Biochemist: Our starting design is an antibody Fv against a bacterial SnoaL-like domain-containing protein.

Target: MAGTNIELIRSLYDAFARRDEEFIAAALDPEVEFHQTEQLPWGGHYKGFPEGVHAFFTKLRSHVDSRPEVERCWEAGDAVVVVGRTRGQVRASGKPFDVPIVVIWKIRNGKIISFEPFIDTPAMLEALAA

Starting design: VH: EVQLVQSGAEVKKPGASVKVSCKASGYNFIFLKEYWVRQAPGQGLEWIGEIGVFFAWLNFNEKFKSRATLTVDTSTSTAYLELSSLRSEDTAVYYCARNRRFDYWGQGTLVTVSS VL: DIQMTQSPSSLSASVGDRVTITCKASQNIGEKVAWFQQKPGKAPKGLIYSSNILHSGVPSRFSGSGSGTDFTLTISSLQPEDFATYYCQQINEFPRTFGQGTKVEIK

Modelled complex:
């Protein structure tokens, strides 16, 4: 059903803003995979929920206090493509950042099976270095 | 029956760090949040902070934010509090707790900071 | 930070007495109060959450009431095992502050 996957992803971002852990957990497939460029300190391939997902966010939050923001999104087959921003502060320095990001979410049977962000890596690394 | 079992007592010098562990046993490691409380000798309870099990969201008492690290190892059902730059006023019993519908506490870990 | 002020700081009572402990929040926290019992050398034990809801396994002689800023823990008929220190905690916002405690002693 077109639009059902996009509605899930919009609700997911709202749930992240509210820190609605139960909603987010229910949206994730137990075998979900998170993929982030290894150029970032929280980069890698994280498998499964809760173990892989917890490991990803543990690393992320040890480096930054960030929140996602959606600017545009659309469906592309079983994927939802989100163009937006990741905003926050670097934990070590307290310096703010505001970095463009594209996220590909893949959904199967109403559950998220893949999270793959494509962050402006030079911009993010510049913020981390400062 | 859920039991939270904490690591043993520690004696530290000022400026050192301590890492206290808290393992859930006798029950599936199914809780949304793990939090930490301390109690100095003869004093009341002081909330340190909490960590979300699934998404690692952290909330700290600002007093501890710069010195405290909270982590969870989901594979071993173990939560950790690490407190750095210890001072004599950090001497206390440190408790882990789970803030679900069933309120569970560890037995406490005495940390003594003396020169 | 929200301050939680308990009264009295201590009290002496006999088995069978009705005991009332109060807790006042420095601002409106709705019903977001928990109550704990702690015996010497032991970890705290949850008694009540959301102002008036008993945790599983807590004896019915314990009850809680209040909303807004004023909260009460009541023990209808004090038992020997109830001699302990009692704490309130607000759970409305961070940090999750505790009251200073109320020690209930044998008369």
């Amino acid at each position: 059903m077109a639009g059902t996957n996009i509605e899930l992803i919009r609700s997911l971002y709202d749930a992240f803003a509210r820190r609605d852990e139960e909603f987010i957990a229910a949206a994730l497939d137990p075998e979900v995979e998170f993929h982030q460029t290894e150029q970032l300190p929280w980069g890698g391939h994280y498998k499964g929920f809760p173990e892989g997902v917890h490991a990803f966010f543990t690393k992320l939050r040890s480096h930054v206090d960030s929140r996602p923001e959606v600017e545009r999104c659309w469906e592309a087959g079983d994927a939802v493509v989100v163009v937006g921003r990741t905003r926050g502060q670097v934990r070590a320095s307290g310096k703010p950042f505001d970095v463009p990001i594209v996220v590909i979410w893949k959904i199967r049977n109403g559950k998220i099976i893949s999270f793959e962000p494509f962050i402006d890596t030079p911009a993010m690394l510049e913020a981390l270095a400062a | 029956e859920v039991q939270l079992v904490q690591s043993g007592a520690e004696v530290k010098k000022p400026g050192a760090s301590v890492k206290v562990s808290c393992k859930a046993s006798g029950y599936n490691f199914i809780f949304l949040k793990e939090y930490w409380v301390r109690q100095a000798p003869g004093q009341g309870l002081e909330w340190i902070g909490e960590i979300g099990v699934f998404f690692a969201w952290l909330n700290f008492n600002e007093k501890f934010k710069s010195r405290a690290t909270l982590t969870v190892d989901t594979s071993t059902s173990t939560a950790y509090l690490e407190l750095s730059s210890l001072r004599s006023e950090d001497t206390a019993v440190y408790y882990c707790a789970r803030n679900r519908r069933f309120d569970y506490w560890g037995q406490g870990t005495l940390v003594t900071v003396s020169s | 930070d929200i301050q939680m002020t308990q009264s009295p700081s201590s009290l002496s009572a006999s088995v069978g007495d009705r005991v009332t402990i109060t807790c006042k929040a420095s601002q409106n926290i709705g019903e977001k109060v928990a109550w704990f019992q702690q015996k010497p050398g032991k970890a705290p034990k949850g008694l009540i959450y959301s102002s008036n809801i008993l945790h599983s396994g807590v004896p019915s002689r314990f009850s809680g009431s209040g909303s807004g800023t004023d909260f009460t823990l009541t023990i209808s008929s004090l038992q020997p095992e109830d001699f302990a220190t009692y704490y309130c905690q607000q759970i409305n916002e961070f940090p999750r502050t505790f009251g200073q405690g109320t020690k209930v002693e044998i008369k």

How does it sit on the target?

Structural biologist: The complexes are computed models, so every structure and binding outcome is a prediction, not a measurement. Residues are numbered sequentially along each chain.

The heavy CDR-H2 loop makes most of the contact, on a largely helical surface. Heavy Phe54, Phe55 and Trp57 cover a hydrophobic patch that includes target Phe16, Ile24, Phe49 and Phe57. Around it lie target Arg19, Glu21, Glu22, His54 and Arg61.

Biochemist: Heavy Phe55 rests against target Glu21, Ile24, Ala25, Leu28, Phe49, Val53 and Phe57, and its backbone hydrogen-bonds to Arg61. How does heavy Phe55 to Tyr look for binding?

Structural biologist: Very poor: predicted binding deteriorates sharply. The variant has no reliable placement on the target, so its contacts are unknown. Burying a hydroxyl among mostly nonpolar residues is probably costly. We keep the starting design.

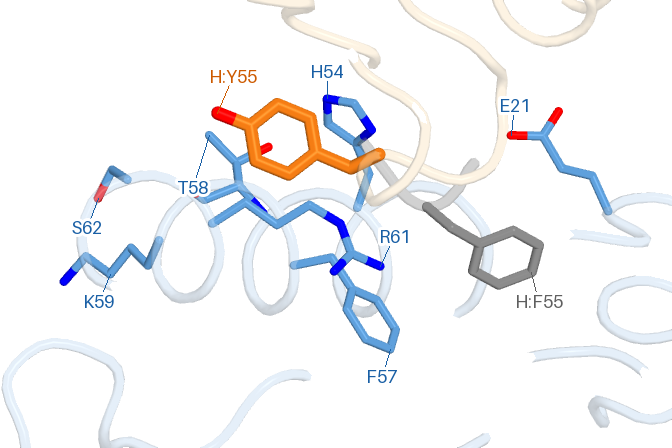
Heavy Phe55 to Tyr is overlaid on the earlier pose, with the old side chain gray, the new one orange and target residues, including Glu21, Phe57 and Arg61, blue. The close-ups each come from a single predicted structure, whose polar contacts are dashed; the discussion ignores those that don't recur across predictions.

Biochemist: Consider heavy Phe54 to Tyr, Trp57 to Tyr and Asn59 to Ser together. Phe54 touches target Ala25, Phe49 and Pro50; Trp57 touches target Phe16, Arg19, Glu21, Ile24 and Arg61; Asn59 grazes target Arg19. Does the combination hurt or help?

Structural biologist: Neither, by prediction, so it is not carried forward. Heavy Tyr54 and Ser59 keep the old contacts, while heavy Tyr57 loses target Phe16 and Ile24. A smaller aromatic seems tolerable there, though the substitutions could be offsetting one another.

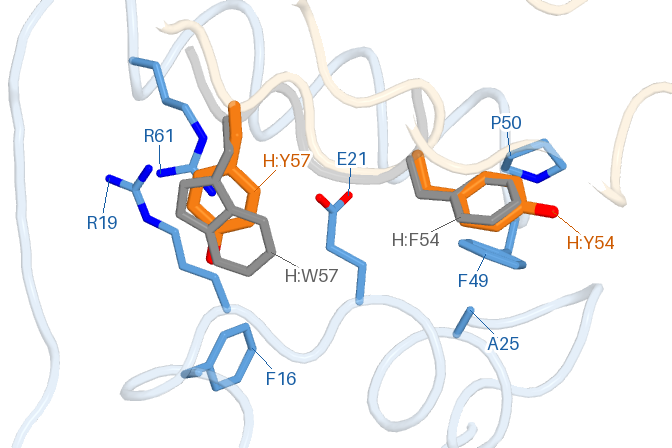
Heavy Trp57 to Tyr and Phe54 to Tyr are shown with target Phe16, Arg19, Glu21, Ala25, Phe49, Pro50 and Arg61.

Biochemist: Heavy Phe29 has no stable target contact, and heavy Val53 hydrogen-bonds through its backbone to target His54. Do heavy Phe29 to Tyr and Val53 to Tyr together make the binder stickier?

Structural biologist: Yes, it is predicted to be stickier, and becomes the best design so far. Heavy Tyr53 keeps the bond and also leans on target His54, while heavy Val72 and Thr74 lose their contacts with that histidine. Ring packing is a plausible reason, but this variant cannot separate the two substitutions.

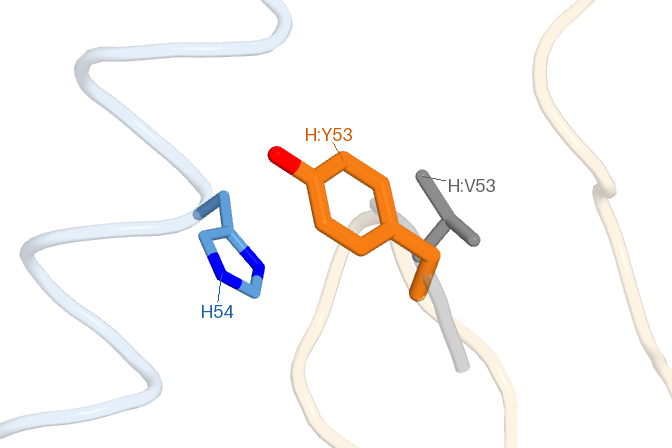
Heavy Val53 to Tyr is shown beside target His54.

Biochemist: Heavy Arg100, in CDR-H3, makes no consistent contact with the target. With heavy Arg100 to Tyr, is binding increased, decreased or unchanged?

Structural biologist: Decreased in the model, so arginine stays. The tyrosine finds no lasting contact either. Elsewhere, heavy Ile30 gains target Phe49 and Pro50, and heavy Phe31 gains target Ala25, but heavy Phe55 loses target Leu28, Phe49 and Val53. The effect may be indirect, through a shift in how the loops sit.

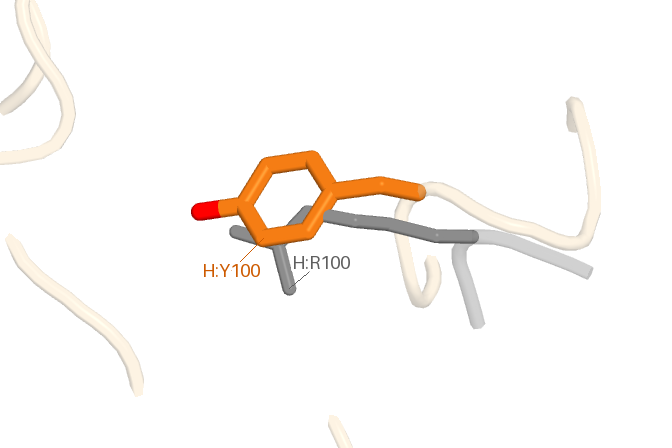
Heavy Arg100 to Tyr is shown with the old binder laid onto the new pose and no target residue near enough to draw.

Biochemist: Heavy Trp57 spans target Phe16, Arg19, Glu21, Ile24 and Arg61. Is the heavy Trp57 to Leu variant worse at binding than the best design so far?

Structural biologist: Yes, it is predicted to be far worse, and we retain tryptophan. Leucine reaches only target Arg61. The earlier tyrosine also held Arg19 and Glu21, which suggests that this position needs a broad, flat ring to lie against those long target side chains.

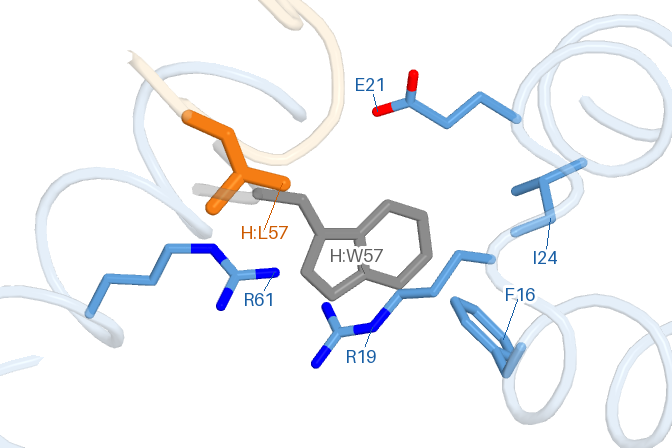
Heavy Trp57 to Leu is shown among target Phe16, Arg19, Glu21, Ile24 and Arg61.

Biochemist: Heavy Leu32, in CDR-H1, lies against target Glu22. How does heavy Leu32 to Arg look?

Structural biologist: Unremarkable, with predicted binding about unchanged, so leucine stays. Despite the opposite charges, arginine forms no salt bridge with target Glu22, nor any other stable contact. The leucine contact apparently contributes little in this design.

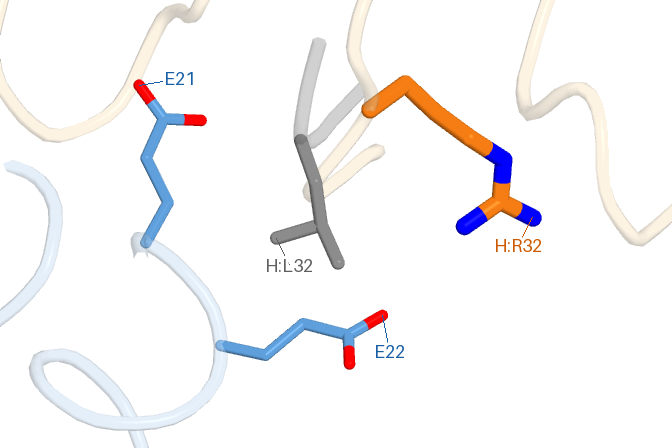
Heavy Leu32 to Arg is shown with target Glu21 and Glu22.

Biochemist: Now take heavy Tyr53 to Leu, heavy Phe55 to Met and light Lys32 to Trp. Tyr53 packs against and bonds to target His54. Phe55 touches target Glu21, Ile24, Leu28, Phe49, Val53 and Phe57 and bonds to Arg61. Lys32, in CDR-L1, has no regular target partner. Does this set hurt or help?

Structural biologist: It helps predicted binding, and all three enter the best design so far. Heavy Leu53 keeps only the backbone bond. Heavy Met55 nestles against target Phe16, Glu21, Ile24 and Phe57, with backbone bonds to Glu21 and Arg61. Light Trp32 meets target Arg18.

Meanwhile, heavy Phe54 trades target Pro50 for Glu21 and Ile24, heavy Leu32 gains target Ala25, and heavy Ala56 loses target Phe57. Flexible methionine may let the loop resettle, and tryptophan suits an arginine neighbour, but no single substitution can take the credit.

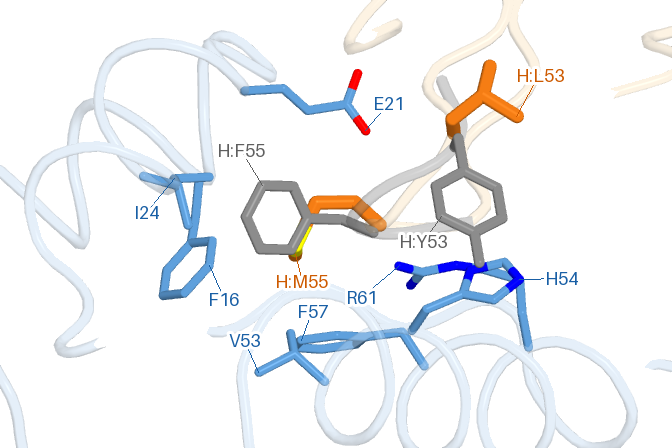
Heavy Phe55 to Met and Tyr53 to Leu are shown with target Phe16, Glu21, Ile24, Val53, His54, Phe57 and Arg61.

Biochemist: Heavy Leu58, heavy Phe102 and light Ile91 just brush target Arg19, Glu22 and Arg18, respectively. How would you classify binding with heavy Leu58 to Ile, heavy Phe102 to Tyr and light Ile91 to Pro?

Structural biologist: Essentially unchanged in the prediction, so none is adopted. Heavy Ile58 and light Pro91 remain marginal contacts, heavy Tyr102 has no steady partner, and heavy Arg101 loses its backbone bond to target Glu22. These positions may be too peripheral to matter much.

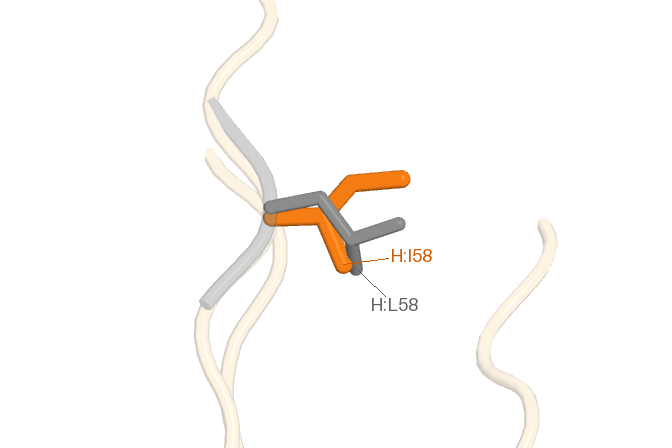
Heavy Leu58 to Ile is shown with no target residue close enough to draw.

Biochemist: Heavy Met55 touches target Phe16, Glu21, Ile24 and Phe57, with backbone bonds to Glu21 and Arg61. Is heavy Met55 to Leu worse than the best design so far?

Structural biologist: Yes, modelled binding is worse, so methionine stays. Leucine loses target Ile24 and the bond to Glu21, and heavy Trp57 also parts from Ile24. Branched leucine may fit this space less well than slender methionine.

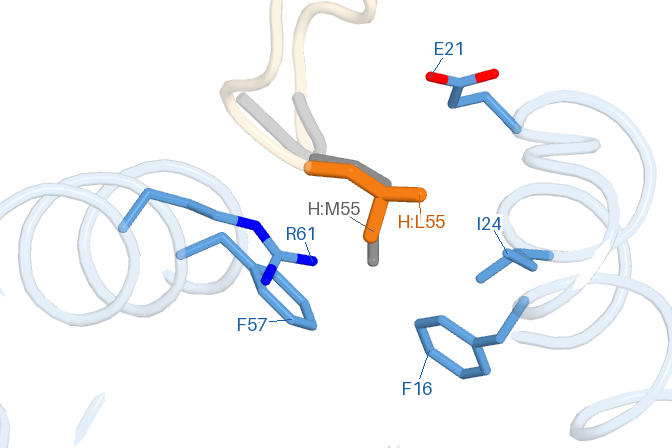
Heavy Met55 to Leu is shown among target Phe16, Glu21, Ile24, Phe57 and Arg61.

Biochemist: Heavy Gly52 only skims target Glu21. Does heavy Gly52 to Asn make the binder stickier?

Structural biologist: No, it is expected to be less sticky, and we keep glycine. Asparagine touches and hydrogen-bonds to target Glu21. However, heavy Phe54 slips from target Glu21 and Ile24 back to Pro50, and heavy Leu32 loses target Ala25. Making room for a side chain seems to cost more than the bond returns.

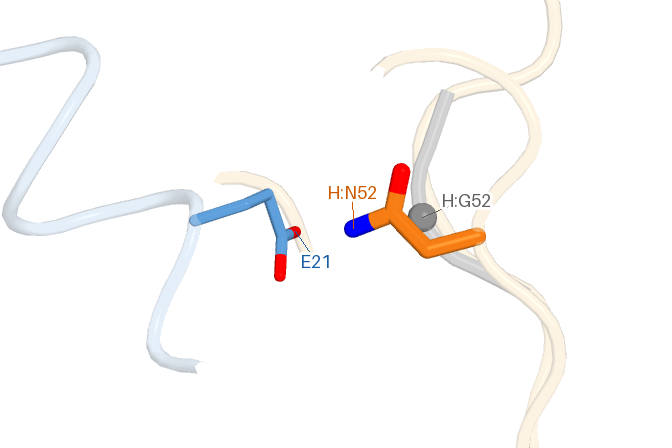
Heavy Gly52 to Asn is shown beside target Glu21.

Biochemist: Light Trp32 rests on target Arg18. Does light Trp32 to Tyr leave binding increased, decreased or unchanged?

Structural biologist: Predicted binding is decreased, so tryptophan remains. Tyrosine still touches target Arg18 and adds a hydrogen bond to it, while heavy Ala56 regains target Phe57. Those contacts do not explain the loss. Perhaps the larger indole ring makes a better cation–pi partner for arginine.

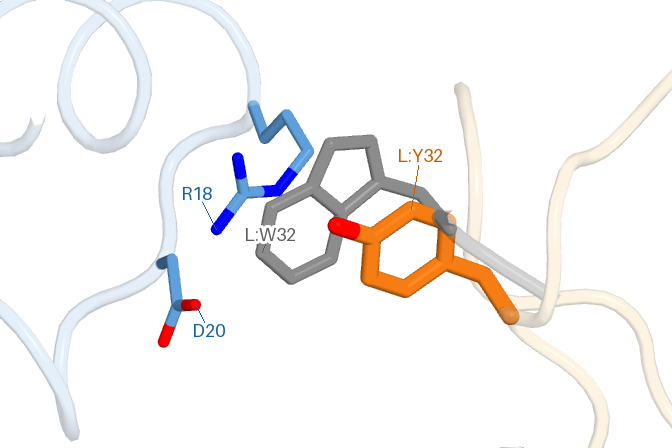
Light Trp32 to Tyr is shown with target Arg18 and Asp20.

Biochemist: Light Phe94, in CDR-L3, sits against target Arg19. How does light Phe94 to Leu look?

Structural biologist: Promising: computed binding improves, making this the best design so far. Leucine keeps the contact with target Arg19, and heavy Ala56 picks up target Phe57. The smaller side chain may ease the fit, but that same alanine contact appeared with light Tyr32, so it is not a sufficient explanation.

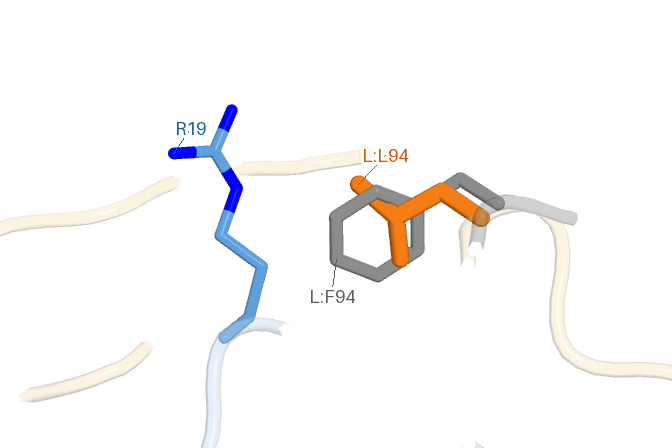
Light Phe94 to Leu is shown beside target Arg19.

Biochemist: In this background, heavy Met55 touches target Phe16, Glu21, Ile24 and Phe57 and bonds to Arg61. Is heavy Met55 to Leu worse here?

Structural biologist: Yes, it is predicted to bind worse, and is set aside. Leucine gains a backbone bond to target Glu21 but loses Phe16. Heavy Phe54 exchanges target Glu21 and Ile24 for Pro50 and a bond to His54, and heavy Lys33 loses its salt bridge with target Glu21. Leucine's shape probably unsettles its neighbours.

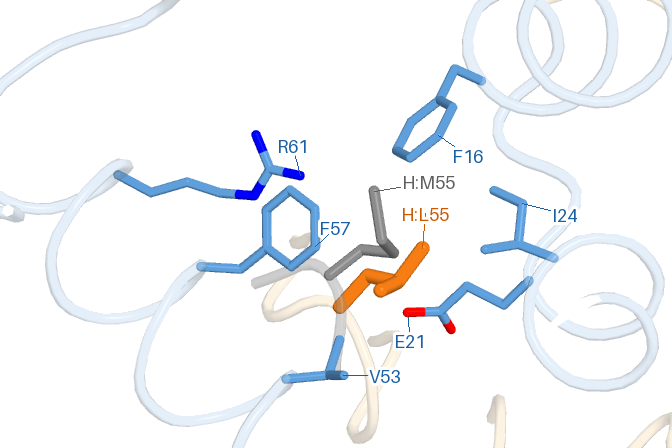
Heavy Met55 to Leu is shown with target Phe16, Glu21, Ile24, Val53, Phe57 and Arg61.

Biochemist: Heavy Leu53 holds target His54 only through a backbone hydrogen bond. Does heavy Leu53 to Tyr make the binder stickier?

Structural biologist: Yes, stickier by prediction, and this becomes the best design so far. Tyrosine keeps the bond and adds packing against target His54. Heavy Ala56 gains a backbone bond to target Arg61, although heavy Phe54 loses target His54 and heavy Met55 loses target Glu21. Here the tyrosine is the only change, which supports the idea that its ring suits the histidine.

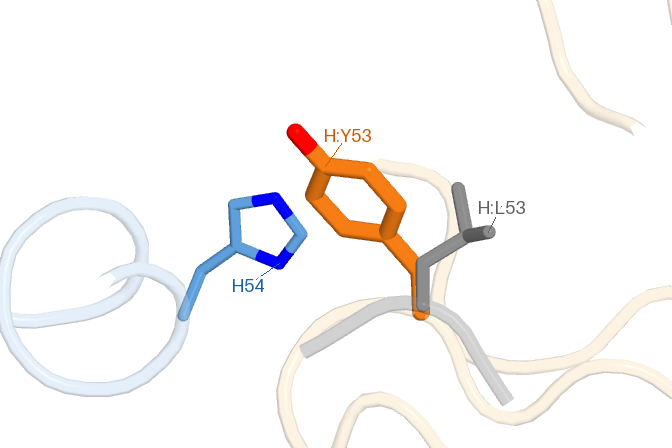
Heavy Leu53 to Tyr is shown beside target His54.

Biochemist: Heavy Arg100 now makes a backbone hydrogen bond to target Glu22. How would you classify heavy Arg100 to Tyr in this setting?

Structural biologist: Modelled binding is decreased, so arginine stays. Tyrosine scarcely reaches target Glu22, though heavy Phe54 and Met55 gain interactions with target Glu21. The lost bond may matter, but this substitution also hurt when there was no bond to lose. A benefit from positive charge near the target's glutamates would fit both cases.

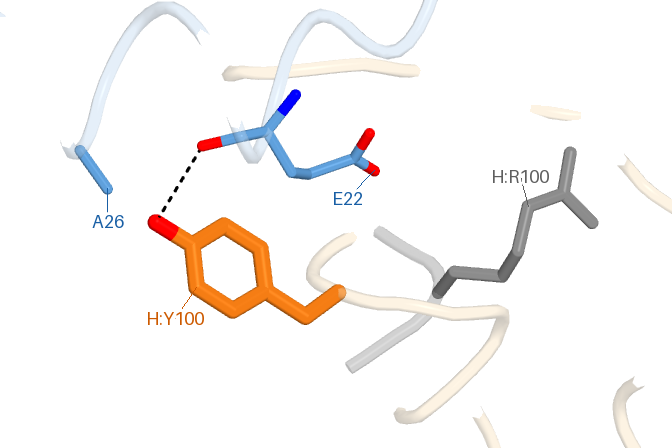
Heavy Arg100 to Tyr is shown with target Glu22 and Ala26.

Biochemist: With heavy Tyr53 in place, heavy Met55 touches target Phe16, Ile24 and Phe57 and bonds to Arg61. Is heavy Met55 to Leu worse than the best design so far?

Structural biologist: Yes, far worse in predicted binding, so methionine is retained. Leucine swaps target Phe16 for Glu21, and heavy Phe54 gains a backbone-to-backbone bond with target His54. A shape mismatch again seems likely, though these modest changes do not account for so large a drop.

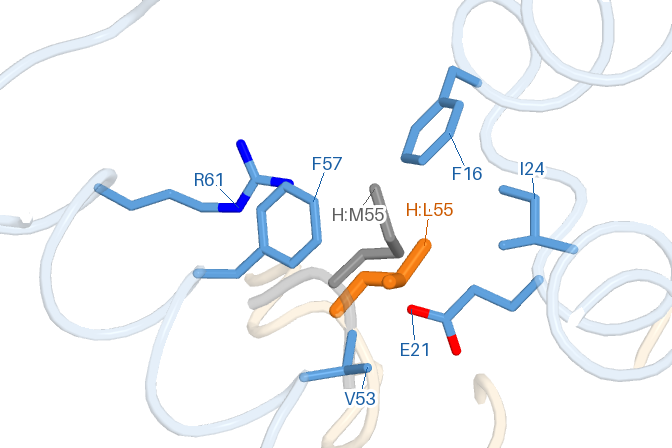
Heavy Met55 to Leu is shown amid target Phe16, Glu21, Ile24, Val53, Phe57 and Arg61.

Biochemist: Which design comes out best overall?

Structural biologist: The one carrying heavy Phe29 to Tyr, Val53 to Tyr and Phe55 to Met, with light Lys32 to Trp and Phe94 to Leu. It is predicted to bind far better than the starting design, and its modelled interface is a confident one.

Final design: VH: EVQLVQSGAEVKKPGASVKVSCKASGYNYIFLKEYWVRQAPGQGLEWIGEIGYFMAWLNFNEKFKSRATLTVDTSTSTAYLELSSLRSEDTAVYYCARNRRFDYWGQGTLVTVSS VL: DIQMTQSPSSLSASVGDRVTITCKASQNIGEWVAWFQQKPGKAPKGLIYSSNILHSGVPSRFSGSGSGTDFTLTISSLQPEDFATYYCQQINELPRTFGQGTKVEIK

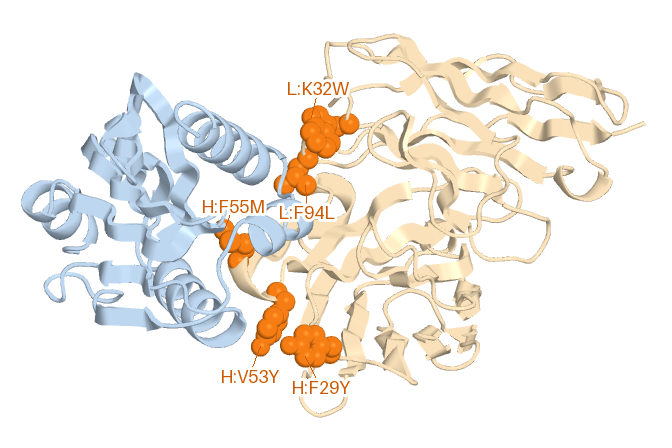
The whole final complex is shown with the target pale blue, the binder pale orange and the side chains that differ from the start as orange spheres.

Biochemist: So what does this target want from a binder?

Structural biologist: The predictions favor a closely fitted hydrophobic CDR-H2. That means heavy Tyr53 against target His54, heavy Phe54 over target Ile24 and Phe49, flexible heavy Met55 among target Phe16, Ile24 and Phe57, and a broad aromatic such as heavy Trp57 spanning target Arg19, Glu21 and Arg61.

At the charged rim, they favor light Trp32 on target Arg18, the compact light Leu94 on target Arg19, and keeping heavy Arg100. In the final model, heavy Lys33 pairs with target Glu21, the backbones of heavy Arg100 and Arg101 bond to target Glu22, and light Arg96 bonds to the backbone of target Arg18 and Arg19.

They disfavor tyrosine or leucine at heavy 55, leucine at heavy 57, asparagine in place of heavy Gly52, and tyrosine at heavy 100 or light 32. Several variants gain a hydrogen bond yet lose predicted binding, so on this surface side-chain fit appears to matter more than an extra polar contact.